# Mutations in a helical minibinder against a PepSY-like protein

Target sequence: MKNEITLILVVFSMSYTQAQDVFTSKVPSVILNNFNLKYPKAKDVEWEKKGTNYQVEFELGWNKDHEIWYTPTGKIVKHKEDISKNKLPDKVQNVIKTNFKNYRVHDVERTSSHSYVVYKLDLNSLLNTDWDLVLDESGKILSKTRD

Starting binder sequence: NIIKAEIEVLLAQIFALDDAEDEVKDNGDNDPEMRRRVSNLDSQMAPLQARVRALKAELDAMEAAEGDDDDQ

Structure prediction before any mutation:
């Protein structure tokens, strides 16, 4: 009768550990296989179910955050990723240089799906109002919002 | 305007340092050596940013004073 307290603590600890592992184990194998093959260097990997899709958040390199939405069959529906500003398409860089002189470009995020690509970025100025900008890959400004 | 010209020179230097920082982050991992390189670039950038802010405040003060004198 003197081991009941020890057993309760062990069961309590095991339940906590299994709750964390169970979510990862609920991700379809086809998704995990596709992800691990494509992103073998991914860090800080977190999975979540989003409606009928599965979302993964992870980091590559230095603070480049990624979010991918997979269908249950392992197809990518959407991919949001942090990129360097010098990876912006030339047309986008030219639009920024022409229309936003003396702005620093920060927090460039590329969002892609099979039908579109958009770039979201922060424009910061020591002289002027800051802006949140959204462009397509041809450099068309889709949204311009004061920050 | 001499103040506006100095601001443009400082901004060009800030942008070059910002580009250099992006290059480090794009081509490196977040390890102590790369963090030290980024910290060094930030240390070079900070006084330039402070100088631009000071010059902007001076420019704004001059332009406010000119606006007050335009009542005639």

## The site

The target was a PepSY-like domain-containing protein from Bacteroidota, possibly a single domain of it. The 72-residue binder met it with two helices joined by a loop. At one end, the target's W62 lay against binder residues K25, N30, M34, R35 and V38. In the middle, the target's K85 and R104 faced acidic residues on helix 1. At the other end, the target's L126 and L127 touched I7, L11, Q49, V52, R53 and K56 of the binder.

All structures and binding outcomes here are predictions, with no experimental measurements behind them. Mutations always refer to the binder, and each trial was compared with the baseline, the best design up to that point.

## Around W62

In trial 1, G28V+N30D+Q49E produced no predicted gain or loss. In the loop, V28 only grazed the target's W62, as the glycine had, and D30 lay against it like the asparagine. On helix 2, E49 kept its contact with the target's L126 and added a salt bridge to R104, without net benefit in this combination. None of the mutations was kept.

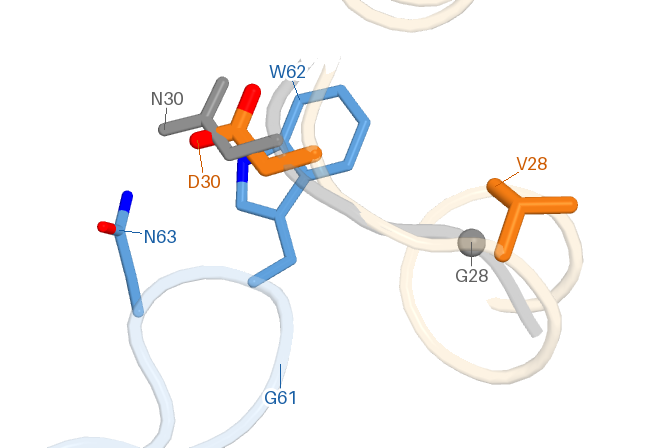
N30D and G28V near the target's G61, W62 and N63, with old side chains in gray, new ones in orange and target residues in blue. In every panel, a dashed line is a polar contact in that particular model; only those that persist from model to model count as bonds in the text.

Trial 2, V24T, was predicted to be harmless but no improvement, and was not retained. The helix 1 valine had only brushed the target's W62, and threonine made no lasting contact, so there was probably little to lose.

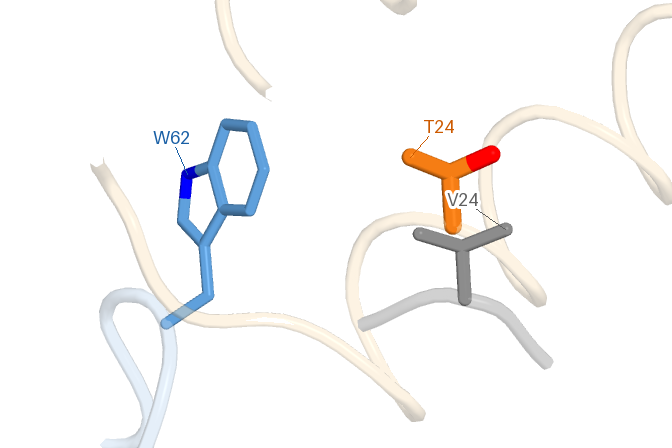
V24T beside the target's W62.

The neighboring mutation K25I came out behind in the prediction in trial 3. Isoleucine still rested on the target's W62, but the distant contact between binder L11 and target L127 disappeared. Lysine's long, flexible chain may fit against the indole ring better than a short, branched one.

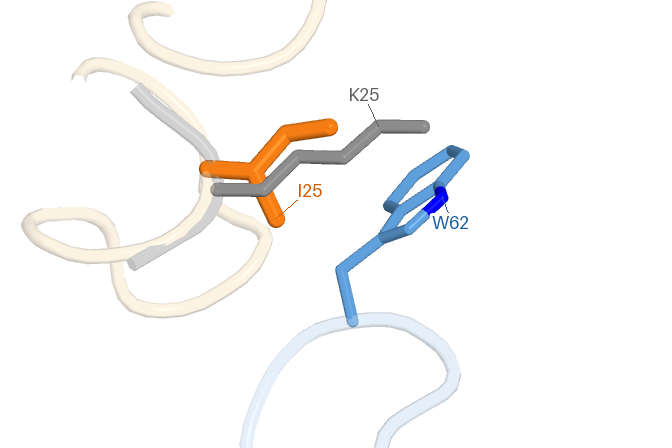
K25I beside the target's W62.

## The L126–L127 patch and the connecting loop

Trial 4 introduced K56L on helix 2, with a large predicted loss. Leucine touched the target's L127 as lysine had, but binder L11 lost L127 and binder R53 lost L126. Although leucine seems a natural partner for a hydrophobic patch, it apparently disturbed how both helices sat there.

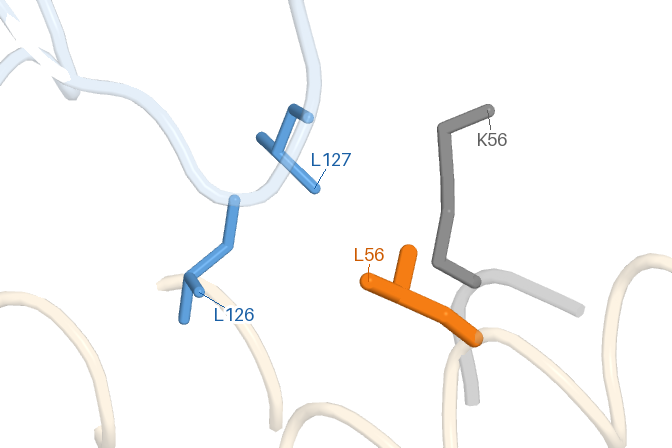
K56L with the target's L126 and L127.

L11I+V52L, in trial 5, was computed to be unfavorable. I11 on helix 1 added the target's L126 to its existing partners, N102 and L127, while L52 on helix 2 reached L127 as well as L126. Binder F15 also gained L126, but Q49 and R53 lost it. The packing seemed redistributed rather than improved, and neither mutation could be blamed separately.

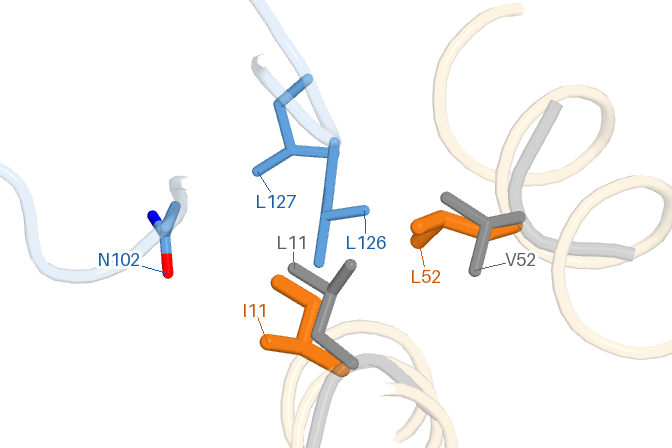
L11I and V52L with the target's N102, L126 and L127.

With K56I in trial 6, the design was less likely to bind, by the model. Position 56 switched from the target's L127 to L126, while binder L11 lost L127 and Q49 and R53 lost L126. New contacts from helix 1 to the target's S84, N86 and K87 did not compensate. As with leucine, replacing the lysine appeared to shift the binder on the patch.

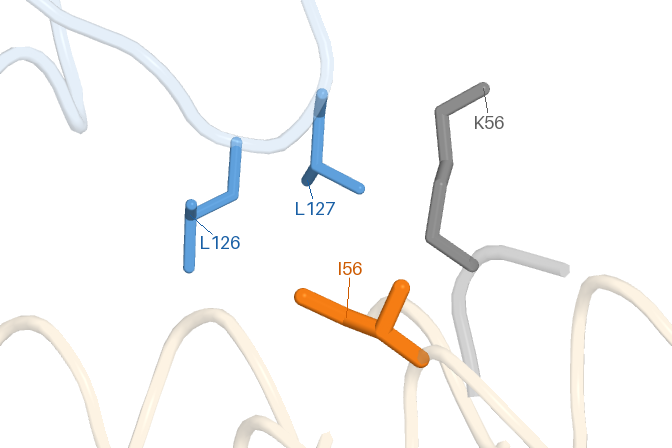
K56I with the target's L126 and L127.

Trial 7, D29V, left the prediction about level and was set aside. The loop aspartate had skimmed the target's G61 and W62, and valine skimmed only W62, consistent with a peripheral position.

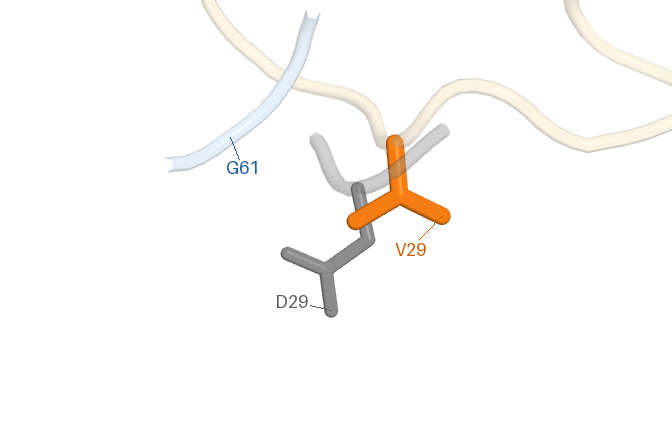
D29V near the target's G61.

K25I+Q49W+V52F was predicted to be very harmful in trial 8. The original residues had contacted the target's W62 (from position 25) and L126 (from 49 and 52), but the mutant could not be placed reliably on the target. The aromatic rings may have crowded L126, although K25I had already been unfavorable alone.

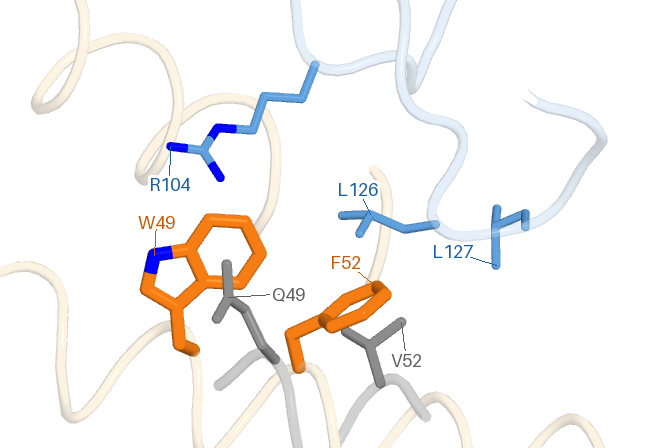
Q49W and V52F with the target's R104, L126 and L127.

## Along helix 1 and the basic center

In trial 9, E8Q+D22G gave a predicted gain and became the baseline. On helix 1, Q8 lightly touched the target's K101, N102 and L127, whereas glutamate had brushed only K101. G22 gave up the aspartate's salt bridge to K85, and binder K25 gained a backbone hydrogen bond to the target's W62. That salt bridge was thus dispensable here, but the gain could not be assigned to either mutation.

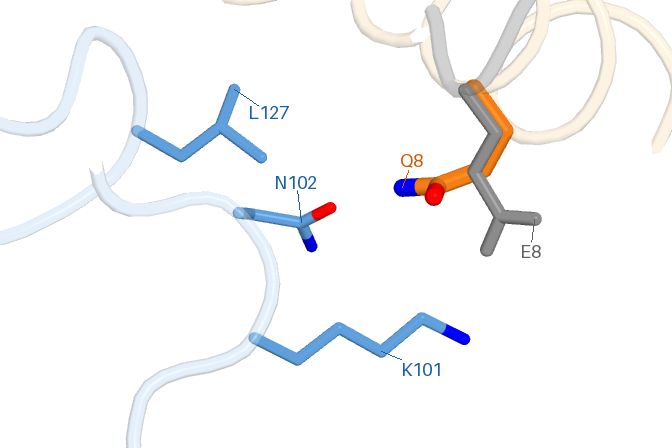
E8Q with the target's K101, N102 and L127.

Trial 10, D18E+D29Q+K56L, fell far behind in the prediction. In the baseline, D18 paired with the target's K85 and R104, D29 grazed W62, and K56 lay on L127. The mutant had no trustworthy bound arrangement to compare. K56L, very harmful alone on the earlier baseline, was a plausible cause, leaving the effects of the other mutations unresolved.

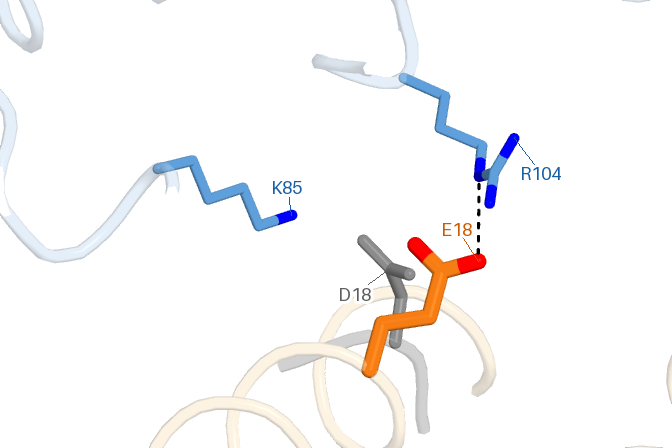
D18E with the target's K85 and R104.

Q49E alone was predicted to be helpful in trial 11 and was carried forward. Glutamate preserved glutamine's packing on the target's L126 and added a salt bridge to R104. Binder I14 also came to rest on R104, while D18 lost its salt bridge to that arginine and F15 lost the target's Y103. Helix 2 may have offered R104 a better-placed acid. The same bridge had brought no net gain in trial 1, so its value apparently depended on the other residues present.

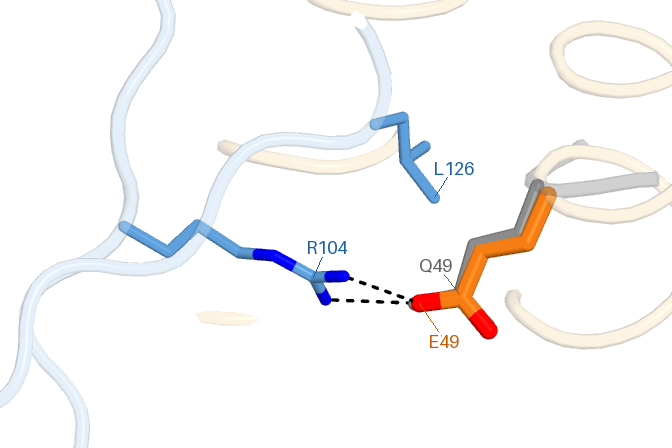
Q49E with the target's R104 and L126.

Trial 12, D18N, was computed to be unfavorable. Asparagine still lay against the target's R104, but the salt bridge to K85 became a hydrogen bond. Because the two side chains are nearly the same size, the result pointed to a need for negative charge beside these basic residues.

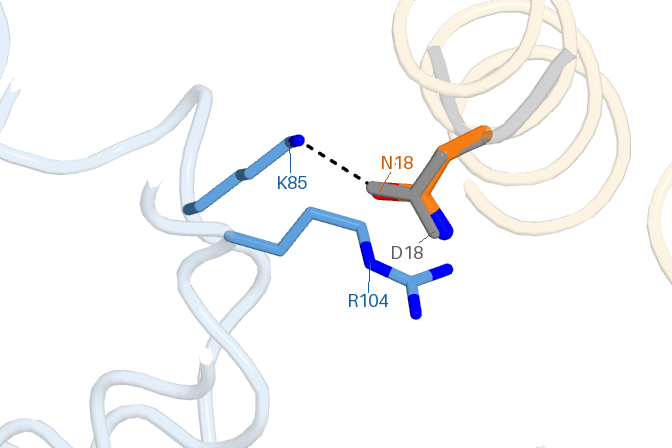
D18N with the target's K85 and R104.

## Helix 2, the loop and their helix 1 neighbors

E63V made essentially no predicted difference in trial 13 and was not adopted. Neither residue at this helix 2 position held a contact with the target. A hydrogen bond appeared between binder N30 and the backbone of target G61, with no evident benefit.

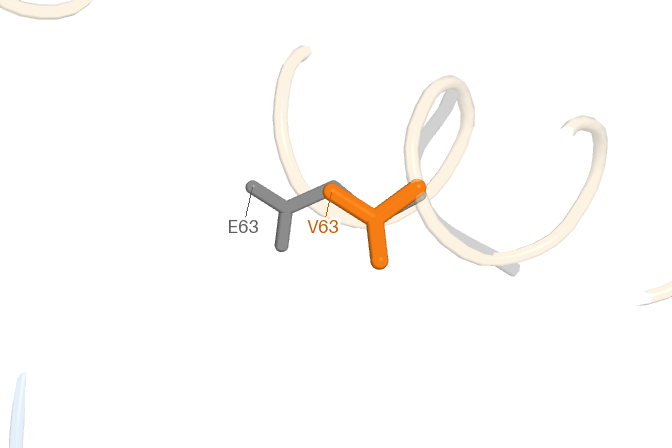
E63V, with no target residue close enough to be drawn.

In trial 14, K25Y+M34Q+K56S made the design much less likely to bind, by the model. Y25 and, on helix 2, Q34 both stayed on the target's W62, but position 25 lost its backbone hydrogen bond. The short S56 hardly reached L127. Binder L11, I14 and R53 lost the target's L127, R104 and L126, respectively, although D18 regained its bridge to R104. The losses on the leucine patch resembled those after earlier K56 mutations, but this combination did not isolate a cause.

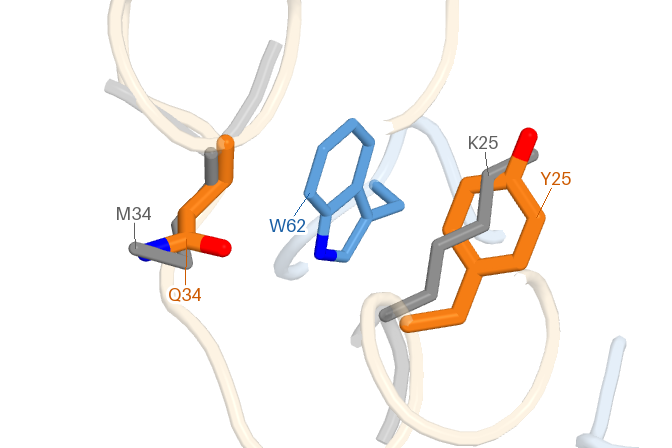
K25Y and M34Q around the target's W62.

Trial 15, N30D alone, came out about even in the prediction, leaving the baseline unchanged. Aspartate kept the contact with the target's W62, touched G61 and accepted a hydrogen bond from the W62 backbone. These additions were not enough to improve the design.

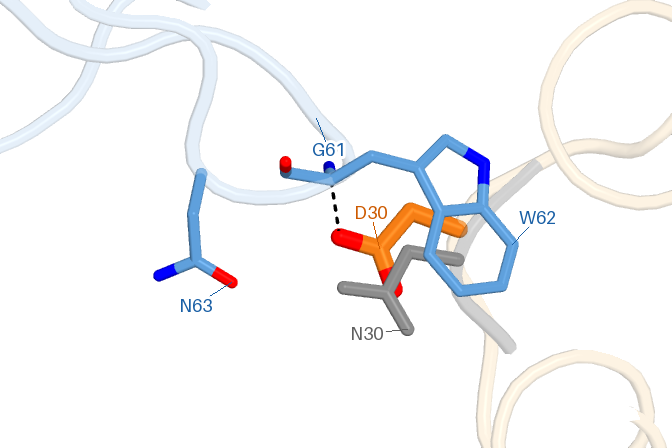
N30D with the target's G61, W62 and N63.

D19N+G22T+N30D came out ahead in the prediction in trial 16 and became the baseline. On helix 1, N19 exchanged a salt bridge to the target's K85 for a hydrogen bond, and T22 packed against K85 where glycine had made no contact. D30 behaved as in trial 15, and binder F15 recovered the target's Y103. Since N30D had been neutral alone, the gain probably involved one or both helix mutations, perhaps through a closer fit around K85.

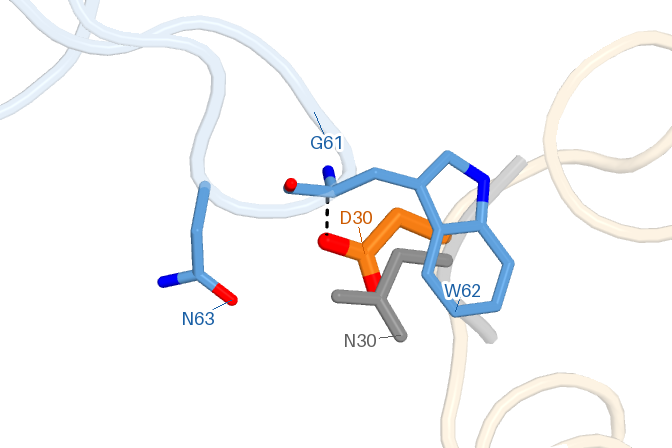
N30D, as part of trial 16, with the target's G61, W62 and N63.

Trial 17, L11K+V52A+K56S, gave a predicted loss. K11 only grazed the target's N102, L126 and L127, and A52 only grazed the two leucines, replacing the firmer packing of L11 and V52. S56 still contacted L127, but binder I7 no longer did. Adding a charge and shortening side chains probably left the hydrophobic patch poorly covered.

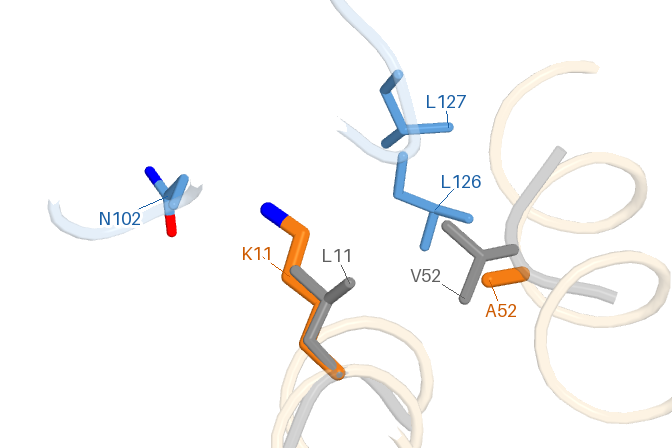
L11K and V52A with the target's N102, L126 and L127.

## The resulting interface

The best design was that of trial 16, carrying E8Q+D19N+D22T+N30D+Q49E relative to the start. It showed a large predicted gain over the starting binder, and its interface was modelled with confidence.

Final binder sequence: NIIKAEIQVLLAQIFALDNAETEVKDNGDDDPEMRRRVSNLDSQMAPLEARVRALKAELDAMEAAEGDDDDQ

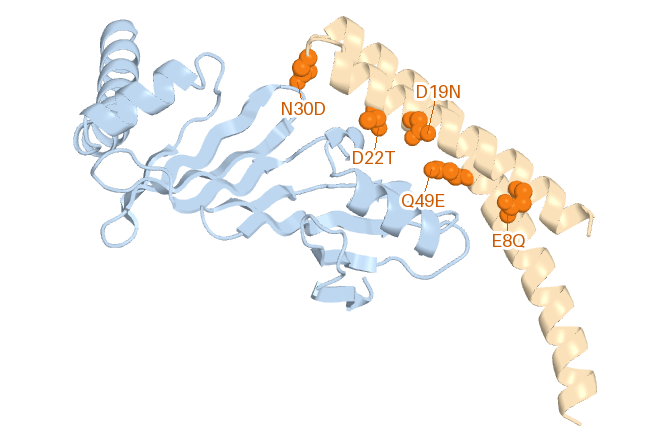
The final complex, with the target in pale blue, the binder in pale orange and side chains that differ from the start as orange spheres.

## What the predictions favor

At the target's L126 and L127, the predictions favored the original binder residues I7, L11, V52, R53 and K56. Every design that replaced K56 came out behind, as did combinations that enlarged or shrank V52. Extra hydrophobic bulk was therefore something to avoid at this patch.

At the target's K85 and R104, they favored selectively placed acids: aspartate at binder position 18 and glutamate at 49. Neutral polar residues served at 19 and 22, showing that not every possible salt bridge was needed. I14 and F15 supplied nonpolar packing on R104, with F15 also covering the target's N102 and Y103, while D26 hydrogen-bonded to S84 and N86. These three binder residues were never varied.

At the target's W62, the favored design kept lysine at binder position 25, supported by D30, M34, R35 and V38, with backbone hydrogen bonds involving K25, G28 and D30. Designs with isoleucine or tyrosine at 25 fared worse in the predictions, whereas single mutations at the peripheral positions 24, 29 and 63 made little difference.